Point mutations in a minibinder against a Mut7-C RNAse domain-containing protein

The starting design is a 94-residue minibinder that rests against its target, a Mut7-C RNAse domain-containing protein, mainly through its second and third helices. All structures and outcomes described here are computed, with no binding measurements behind them.

Target sequence, which may be one domain of the protein: MASPEETAIVLDVMCGGLRTILRMVGYDTAYALERGIEADDEIRALAESEGRVLCTRDASLAESTENAVLLRTTDTDEQLAELAAAGFELELTEPRRNSVCNGPVAELSSDDSTPEYAPDPADRRCWRCRDCGQVYWRGSHWDDVAARLKSL

Starting binder sequence: QRLRIEDLTRAQAEGLLAVFREAVREDWNLSQILRALKQVGREVVPGAQARLWTEFVYDLIADVAYLLANGYTRRGAARYLANAARRQLERLDQ

Backbone model:
């Protein structure tokens, strides 16, 4: 059983479509191309040195990597179903990670200021990414993703 | 109680469509879209529903931001929401 609290992930090049949802669930999710790597040896080294589960479609790479999940499909929803079957918890609770940059987020207090595009934290719960400063809040897409994950 | 696009009156859906079509045309950022949606509220939303409209507007801005996070361009995200508003108008025509 894998959980966001205990499991960090690295996605190989072909699995990048999983980034947003895994980060919304709360997994620390590295992506090989964001790290500037593509070679199998480098991806395996990243997974092993950082203690991450490698998600890959490459059977040879999965076999040669200590902790790996082989994904057999290309569609993101089918890949999410494969991860659920492999024992990954895939439930939204509240924002924990920036879905774009993978940085952790922290909830703002009601008296914090926010950029023009964001609501007043006194009126609506907001989170700020500690790495990039982007402000997030839950919209209708959050409920849509939650329902999508429940149907797996 | 939360407003969804499917709950909008014709005037509200027309306002929403106009905003997102202009956002496509002018490549608006989130703040520009927010200001235009607030203006729609002043024009076509009864005062009793003003708080619900404001909450709905911030749901829409969060949805645009989510689409951008998933690789949409600003124009692409705005077009996605314009299409949703158009579908509500089609549903109202029944």
């Amino acid at each position: 059983m894998a959980s966001p609290e205990e499991t960090a992930i690295v996605l190989d090049v072909m699995c990048g479509g999983l980034r947003t949802i895994l980060r919304m669930v709360g997994y620390d999710t590295a992506y090989a191309l964001e790290r500037g790597i593509e070679a199998d040896d480098e991806i395996r080294a990243l997974a092993e040195s950082e203690g991450r589960v490698l998600c890959t479609r490459d059977a040879s790479l999965a076999e040669s990597t200590e902790n790996a999940v082989l994904l057999r499909t290309t569609d993101t929803d089918e890949q999410l179903a494969e991860l659920a079957a492999a024992g990954f918890e895939l439930e939204l609770t509240e924002p924990r990670r920036n879905s774009v940059c993978n940085g952790p987020v922290a909830e703002l207090s009601s008296d914090d200021s926010t950029p023009e595009y964001a609501p007043d934290p006194a009126d609506r719960r907001c989170w700020r990414c500690r790495d990039c400063g982007q402000v997030y809040w839950r919209g209708s897409h959050w409920d849509d993703v939650a329902a999508r994950l429940k149907s797996l | 109680q939360r407003l969804r696009i499917e709950d909008l009156t014709r005037a509200q859906a027309e306002g929403l469509l106009a905003v997102f079509r202009e956002a496509v045309r002018e490549d608006w950022n989130l703040s520009q879209i927010l200001r235009a949606l607030k203006q729609v509220g002043r024009e076509v939303v009864p005062g009793a529903q003003a708080r619900l409209w404001t909450e709905f507007v911030y749901d829409l801005i969060a949805d645009v931001a989510y689409l951008l996070a998933n690789g949409y361009t600003r124009r692409g995200a705005a077009r996605y929401l314009a299409n949703a508003a158009r579908r509500q108008l089609e549903r109202l025509d029944q």

Helix 3 supplies most of the interface. Its residues Y58, I61 and A62 gather around target W137, while E55 and D59 engage target R124, and D63 hydrogen bonds to target S140 and H141. Further along, binder Y66 and N70 meet a helical patch around target T20. From helix 2, L30, S31, L34 and R35 lie against the target loop carrying E116 and Y117. Binder R2, in a loop, forms a salt bridge with target D143 and also sits near the like charge of target R124.

The first mutant, S31R in helix 2, ranks far lower than the starting design. The serine sits against target E116, and with arginine in its place the binder has no reliably predicted position on the target. Although arginine could in principle pair with the glutamate, its long side chain may not fit where the helix runs close to the loop.

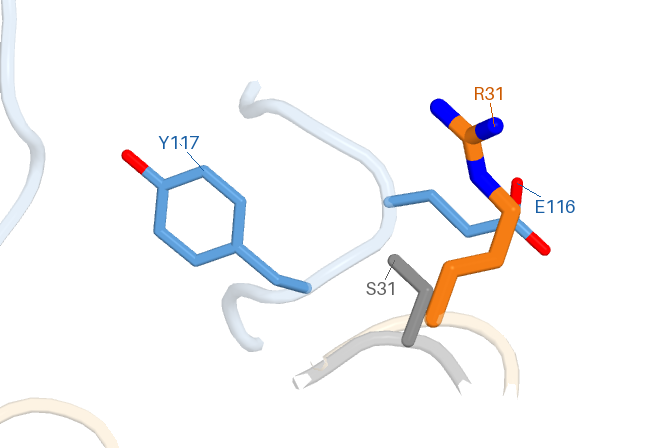
Binder mutation S31R, with the old side chain in gray, the new one in orange and target residues E116 and Y117 in blue. Only one of the repeated predictions is pictured each time, with dashes for its possible hydrogen bonds; the text counts only contacts that most of the models share.

With D63P, in helix 3, the modelled interaction gets weaker. The aspartate hydrogen bonds to target S140 and H141, including the backbone of H141, whereas the proline mutant cannot be placed with confidence. Proline lacks the carboxylate for those bonds and also tends to distort a helix, so either effect could be responsible.

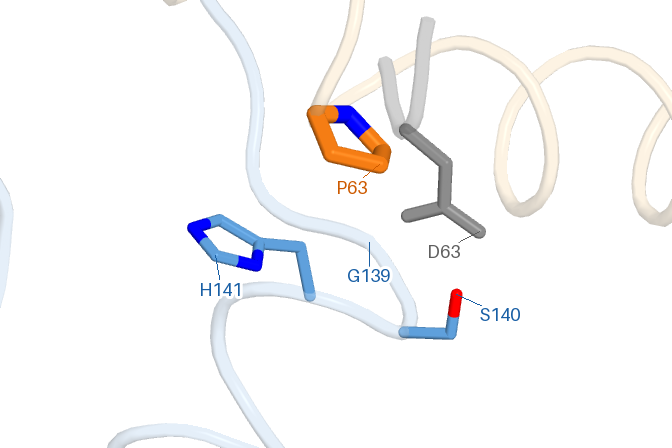
Binder mutation D63P beside target G139, S140 and H141.

Y66N underperforms the starting design in silico by a wide margin. The tyrosine covers T20, M24, H141 and V145 on the target's helices, and the asparagine mutant yields no trustworthy model of the complex. A short polar amide is probably a poor substitute for an aromatic ring on this largely nonpolar surface. The starting design remains the running best.

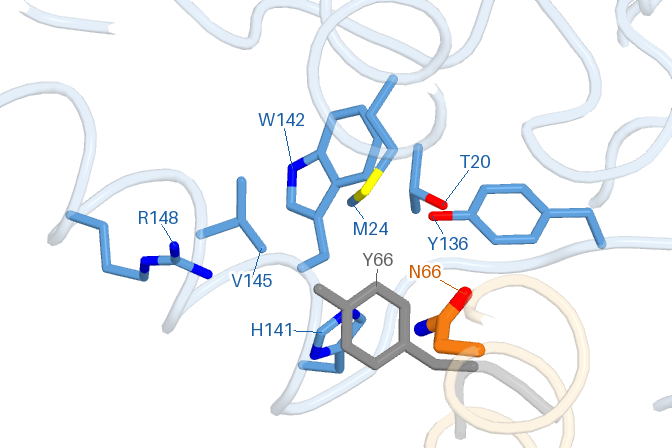
Binder mutation Y66N and the target patch that includes T20, M24, H141 and V145.

E55D is far superior by the score and becomes the running best. Both glutamate and aspartate at this helix 3 position make a backbone hydrogen bond to target R124, so the contacts do not explain the gain. One possibility is that the shorter, less flexible side chain holds its negative charge in a better place relative to the arginine.

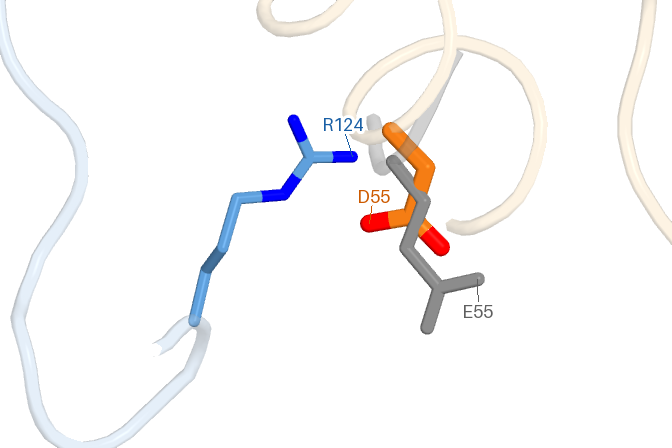
Binder mutation E55D next to target R124.

Adding N70L makes the modelled interaction much stronger, and it is carried forward with E55D. The asparagine both touches target T20 and hydrogen bonds to it, while leucine keeps only the nonpolar contact. The hydrogen bond may be worth little because water can satisfy the same groups. Leucine can cover the threonine's methyl group and is also better suited to a helix than asparagine, either of which could help.

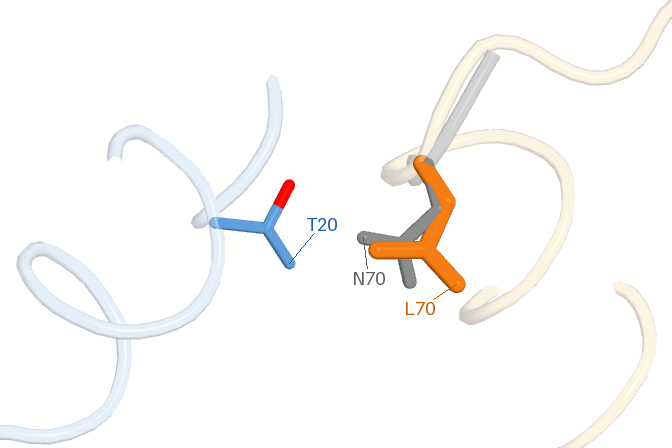
Binder mutation N70L next to target T20.

A62Q is computed to be highly unfavorable relative to this double mutant. The alanine lies against target W137. Glutamine keeps that contact and adds a hydrogen bond to the W137 backbone, but the binder shifts on the target. New contacts appear, including a salt bridge from binder R4 to target D144, while binder D55 loses its backbone hydrogen bond to target R124 and D59 loses its salt bridge to the same arginine. The longer side chain seems to push the helix out of a better arrangement.

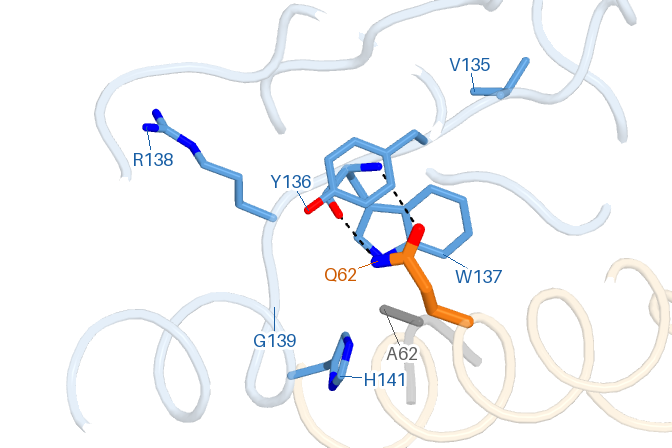
Binder mutation A62Q with target V135 through G139 and H141.

D59L also ranks far below the running best. The aspartate's salt bridge with target R124 gives way to a leucine contact with target G139. Nonpolar contact with a loop glycine is apparently poor compensation for losing a charge pair.

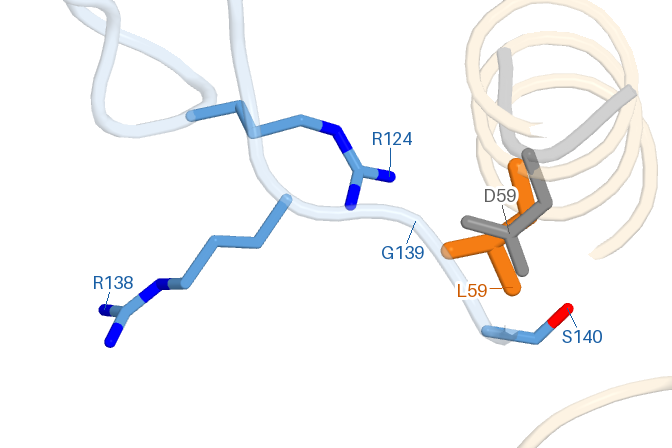
Binder mutation D59L among target R124, R138, G139 and S140.

The A62S mutant is inferior by the score. Serine rests on target W137 just as alanine does, so the contacts offer no clear cause. Its hydroxyl may be costly to bury beside the tryptophan without a hydrogen bond partner on the target, and serine is also a weaker helix former.

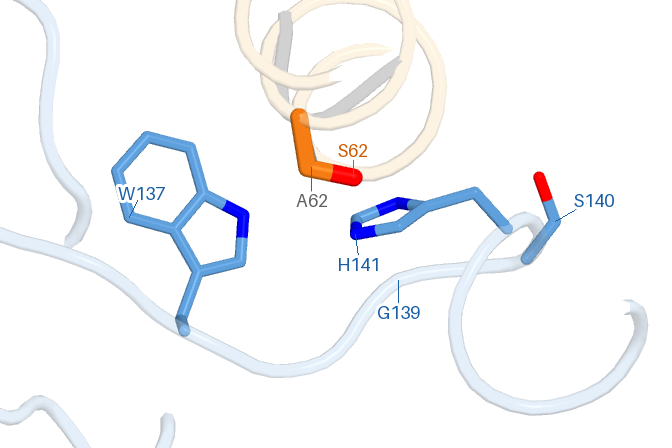
Binder mutation A62S near target W137, G139, S140 and H141.

Y58I leaves the modelled interaction much weaker. The tyrosine lies across target A118 and P119 and makes a backbone hydrogen bond to target W137, linking two loops. With isoleucine, the binding geometry becomes uncertain. Isoleucine is hydrophobic, but its short, branched shape probably cannot reproduce the reach and flat face of the ring.

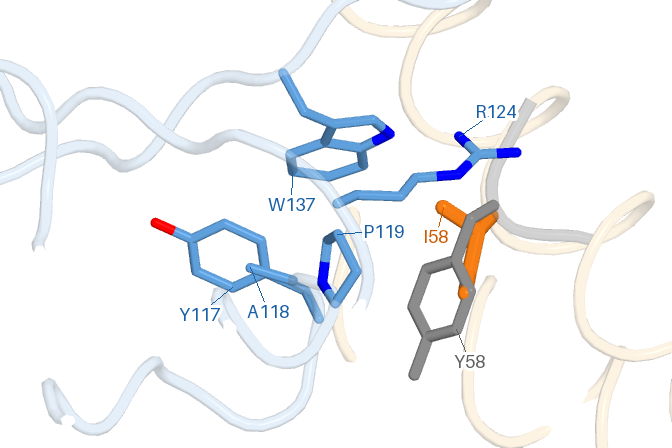
Binder mutation Y58I with target Y117, A118, P119, R124 and W137.

In silico, A62G heavily underperforms the running best. Without the methyl group that meets target W137, the residue only grazes W137 and H141. Glycine likely leaves a gap in the interface, and its flexibility may loosen helix 3 as well.

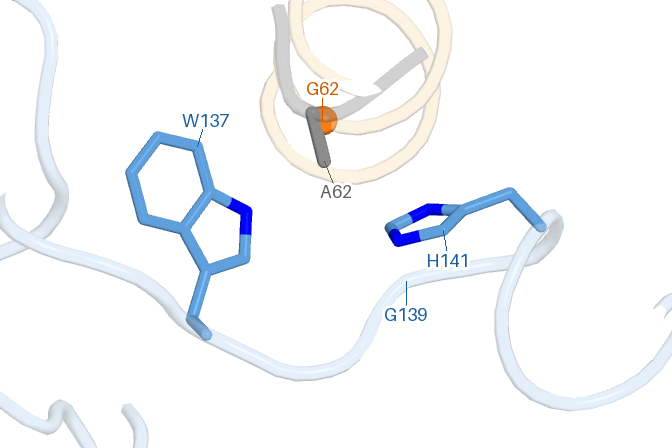
Binder mutation A62G near target W137, G139 and H141.

A62L ranks lower than the running best. Leucine extends the alanine's contact with target W137 to Y136, and gains elsewhere include a salt bridge between binder R4 and target D144. However, the D55 backbone hydrogen bond and the D59 salt bridge to target R124 disappear, as they do with glutamine, and binder D63 loses its hydrogen bond to target S140. Taken together, glycine, serine, glutamine and leucine suggest a space sized for a methyl group.

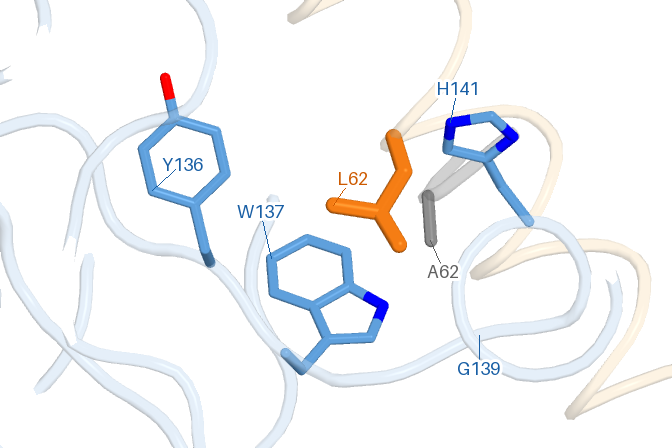
Binder mutation A62L with target Y136, W137, G139 and H141.

Back in helix 2, S31F is computed to be unfavorable. In the running best, the serine touches target E116 and hydrogen bonds to the backbone of target Y117. Phenylalanine instead leans on Y117, while binder L30 loses its contact with that residue and binder R35 loses both its packing and its salt bridge with E116. Gains elsewhere, such as a salt bridge from binder R51 to target D123, do not make up the difference. As with arginine, bulk here appears to disturb the fit of helix 2 along the loop.

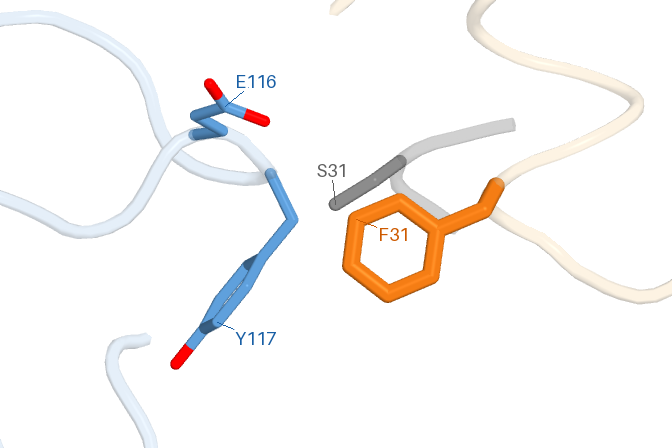
Binder mutation S31F beside target E116 and Y117.

A65Q outperforms the running best in silico and is kept, joining E55D and N70L. The alanine, in helix 3, has no consistent contact with the target. Glutamine reaches a target strand, hydrogen bonding to the backbone of V135 and lying against Y136 and the adjoining W137. Binder Y58 gains contact with target W137 and binder D59 with target G139, although binder D63 gives up its hydrogen bond to target S140. The benefit plausibly comes from filling unused space with a side chain whose amide can pair with an available backbone group.

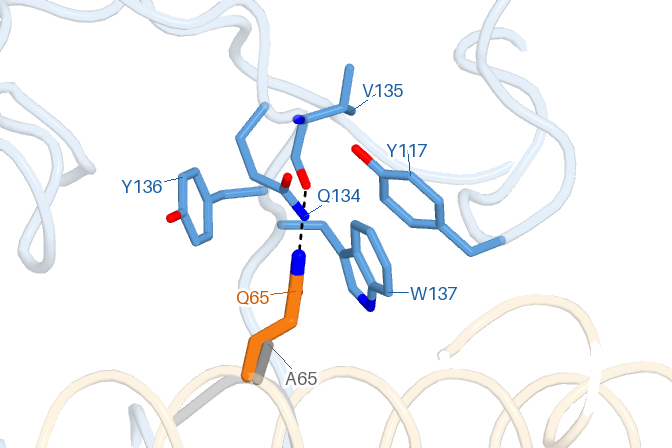
Binder mutation A65Q with target Y117, Q134, V135, Y136 and W137.

Against this triple mutant, A69L is far inferior by the score. The alanine makes a backbone hydrogen bond to target T20 and touches target S99. Leucine keeps both and also reaches target V100. Along helix 3, however, D55 loses the salt bridge it makes with target R124 in the running best, D59 comes away from target G139, and Y66 from target T20. The larger side chain may act as a wedge, gaining a local contact at the expense of the rest of the helix.

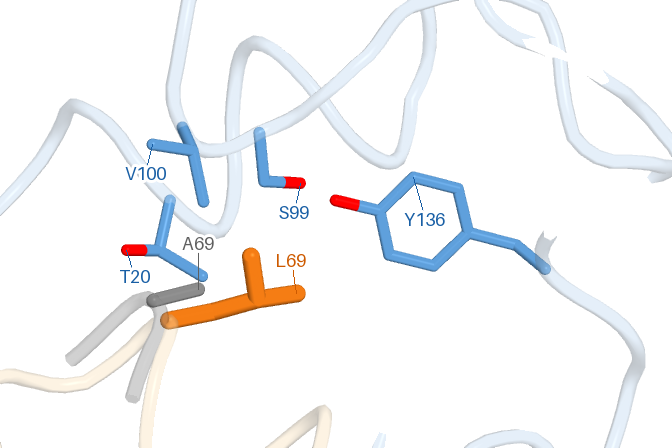
Binder mutation A69L among target T20, S99, V100 and Y136.

The modelled interaction gets weaker with D59Y. The aspartate pairs with target R124 and touches target G139, whereas tyrosine lies on G139 and S140 and cannot form the salt bridge. Binder D63 regains its hydrogen bond to target S140, but binder R2 loses its salt bridge to target D143 and binder D55 its backbone hydrogen bond to R124. Both leucine and tyrosine fall short of aspartate, which suggests that the negative charge matters here.

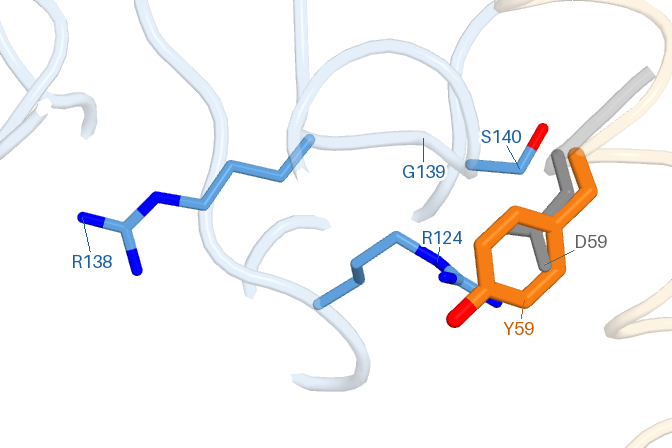
Binder mutation D59Y among target R124, R138, G139 and S140.

The best design overall carries E55D, A65Q and N70L. It ranks far higher than the starting design, and its interface is predicted with confidence.

Final binder sequence: QRLRIEDLTRAQAEGLLAVFREAVREDWNLSQILRALKQVGREVVPGAQARLWTDFVYDLIADVQYLLALGYTRRGAARYLANAARRQLERLDQ

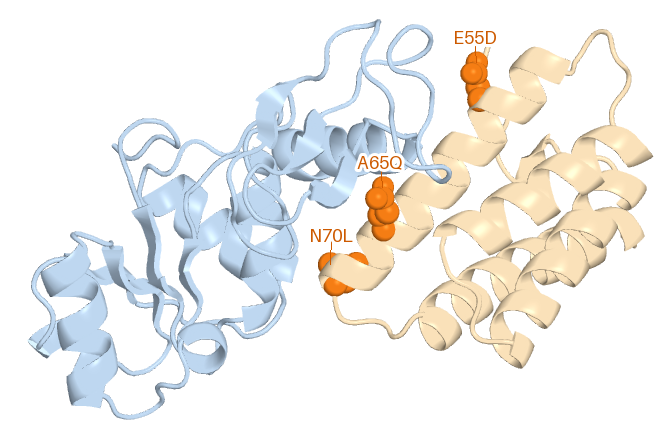
The whole final complex, with the target in pale blue, the binder in pale orange and the side chains changed by E55D, A65Q and N70L as orange spheres.

For this target, the predictions favor a helix that lies closely across W137, with acidic residues at one end and nonpolar ones at the other. On the binder, that means aspartates at 55 and 59 facing target R124, tyrosine at 58 spanning target A118, P119 and W137, and glutamine at 65 reaching the target V135 backbone. Tyrosine at 66 and leucine at 70 cover the patch around target T20. Small residues are preferred where the two proteins appear to come closest: alanine at 62 and 69, and serine at 31, where helix 2 meets target E116 and Y117.

The predictions disfavor bulk at those small positions, glycine or serine at 62, and the smaller replacements tried for either tyrosine. Proline at 63 is also disfavored, although D63 is not among the final design's steady contacts. Added contacts tend not to pay when they cost the binder its salt bridges to target R124.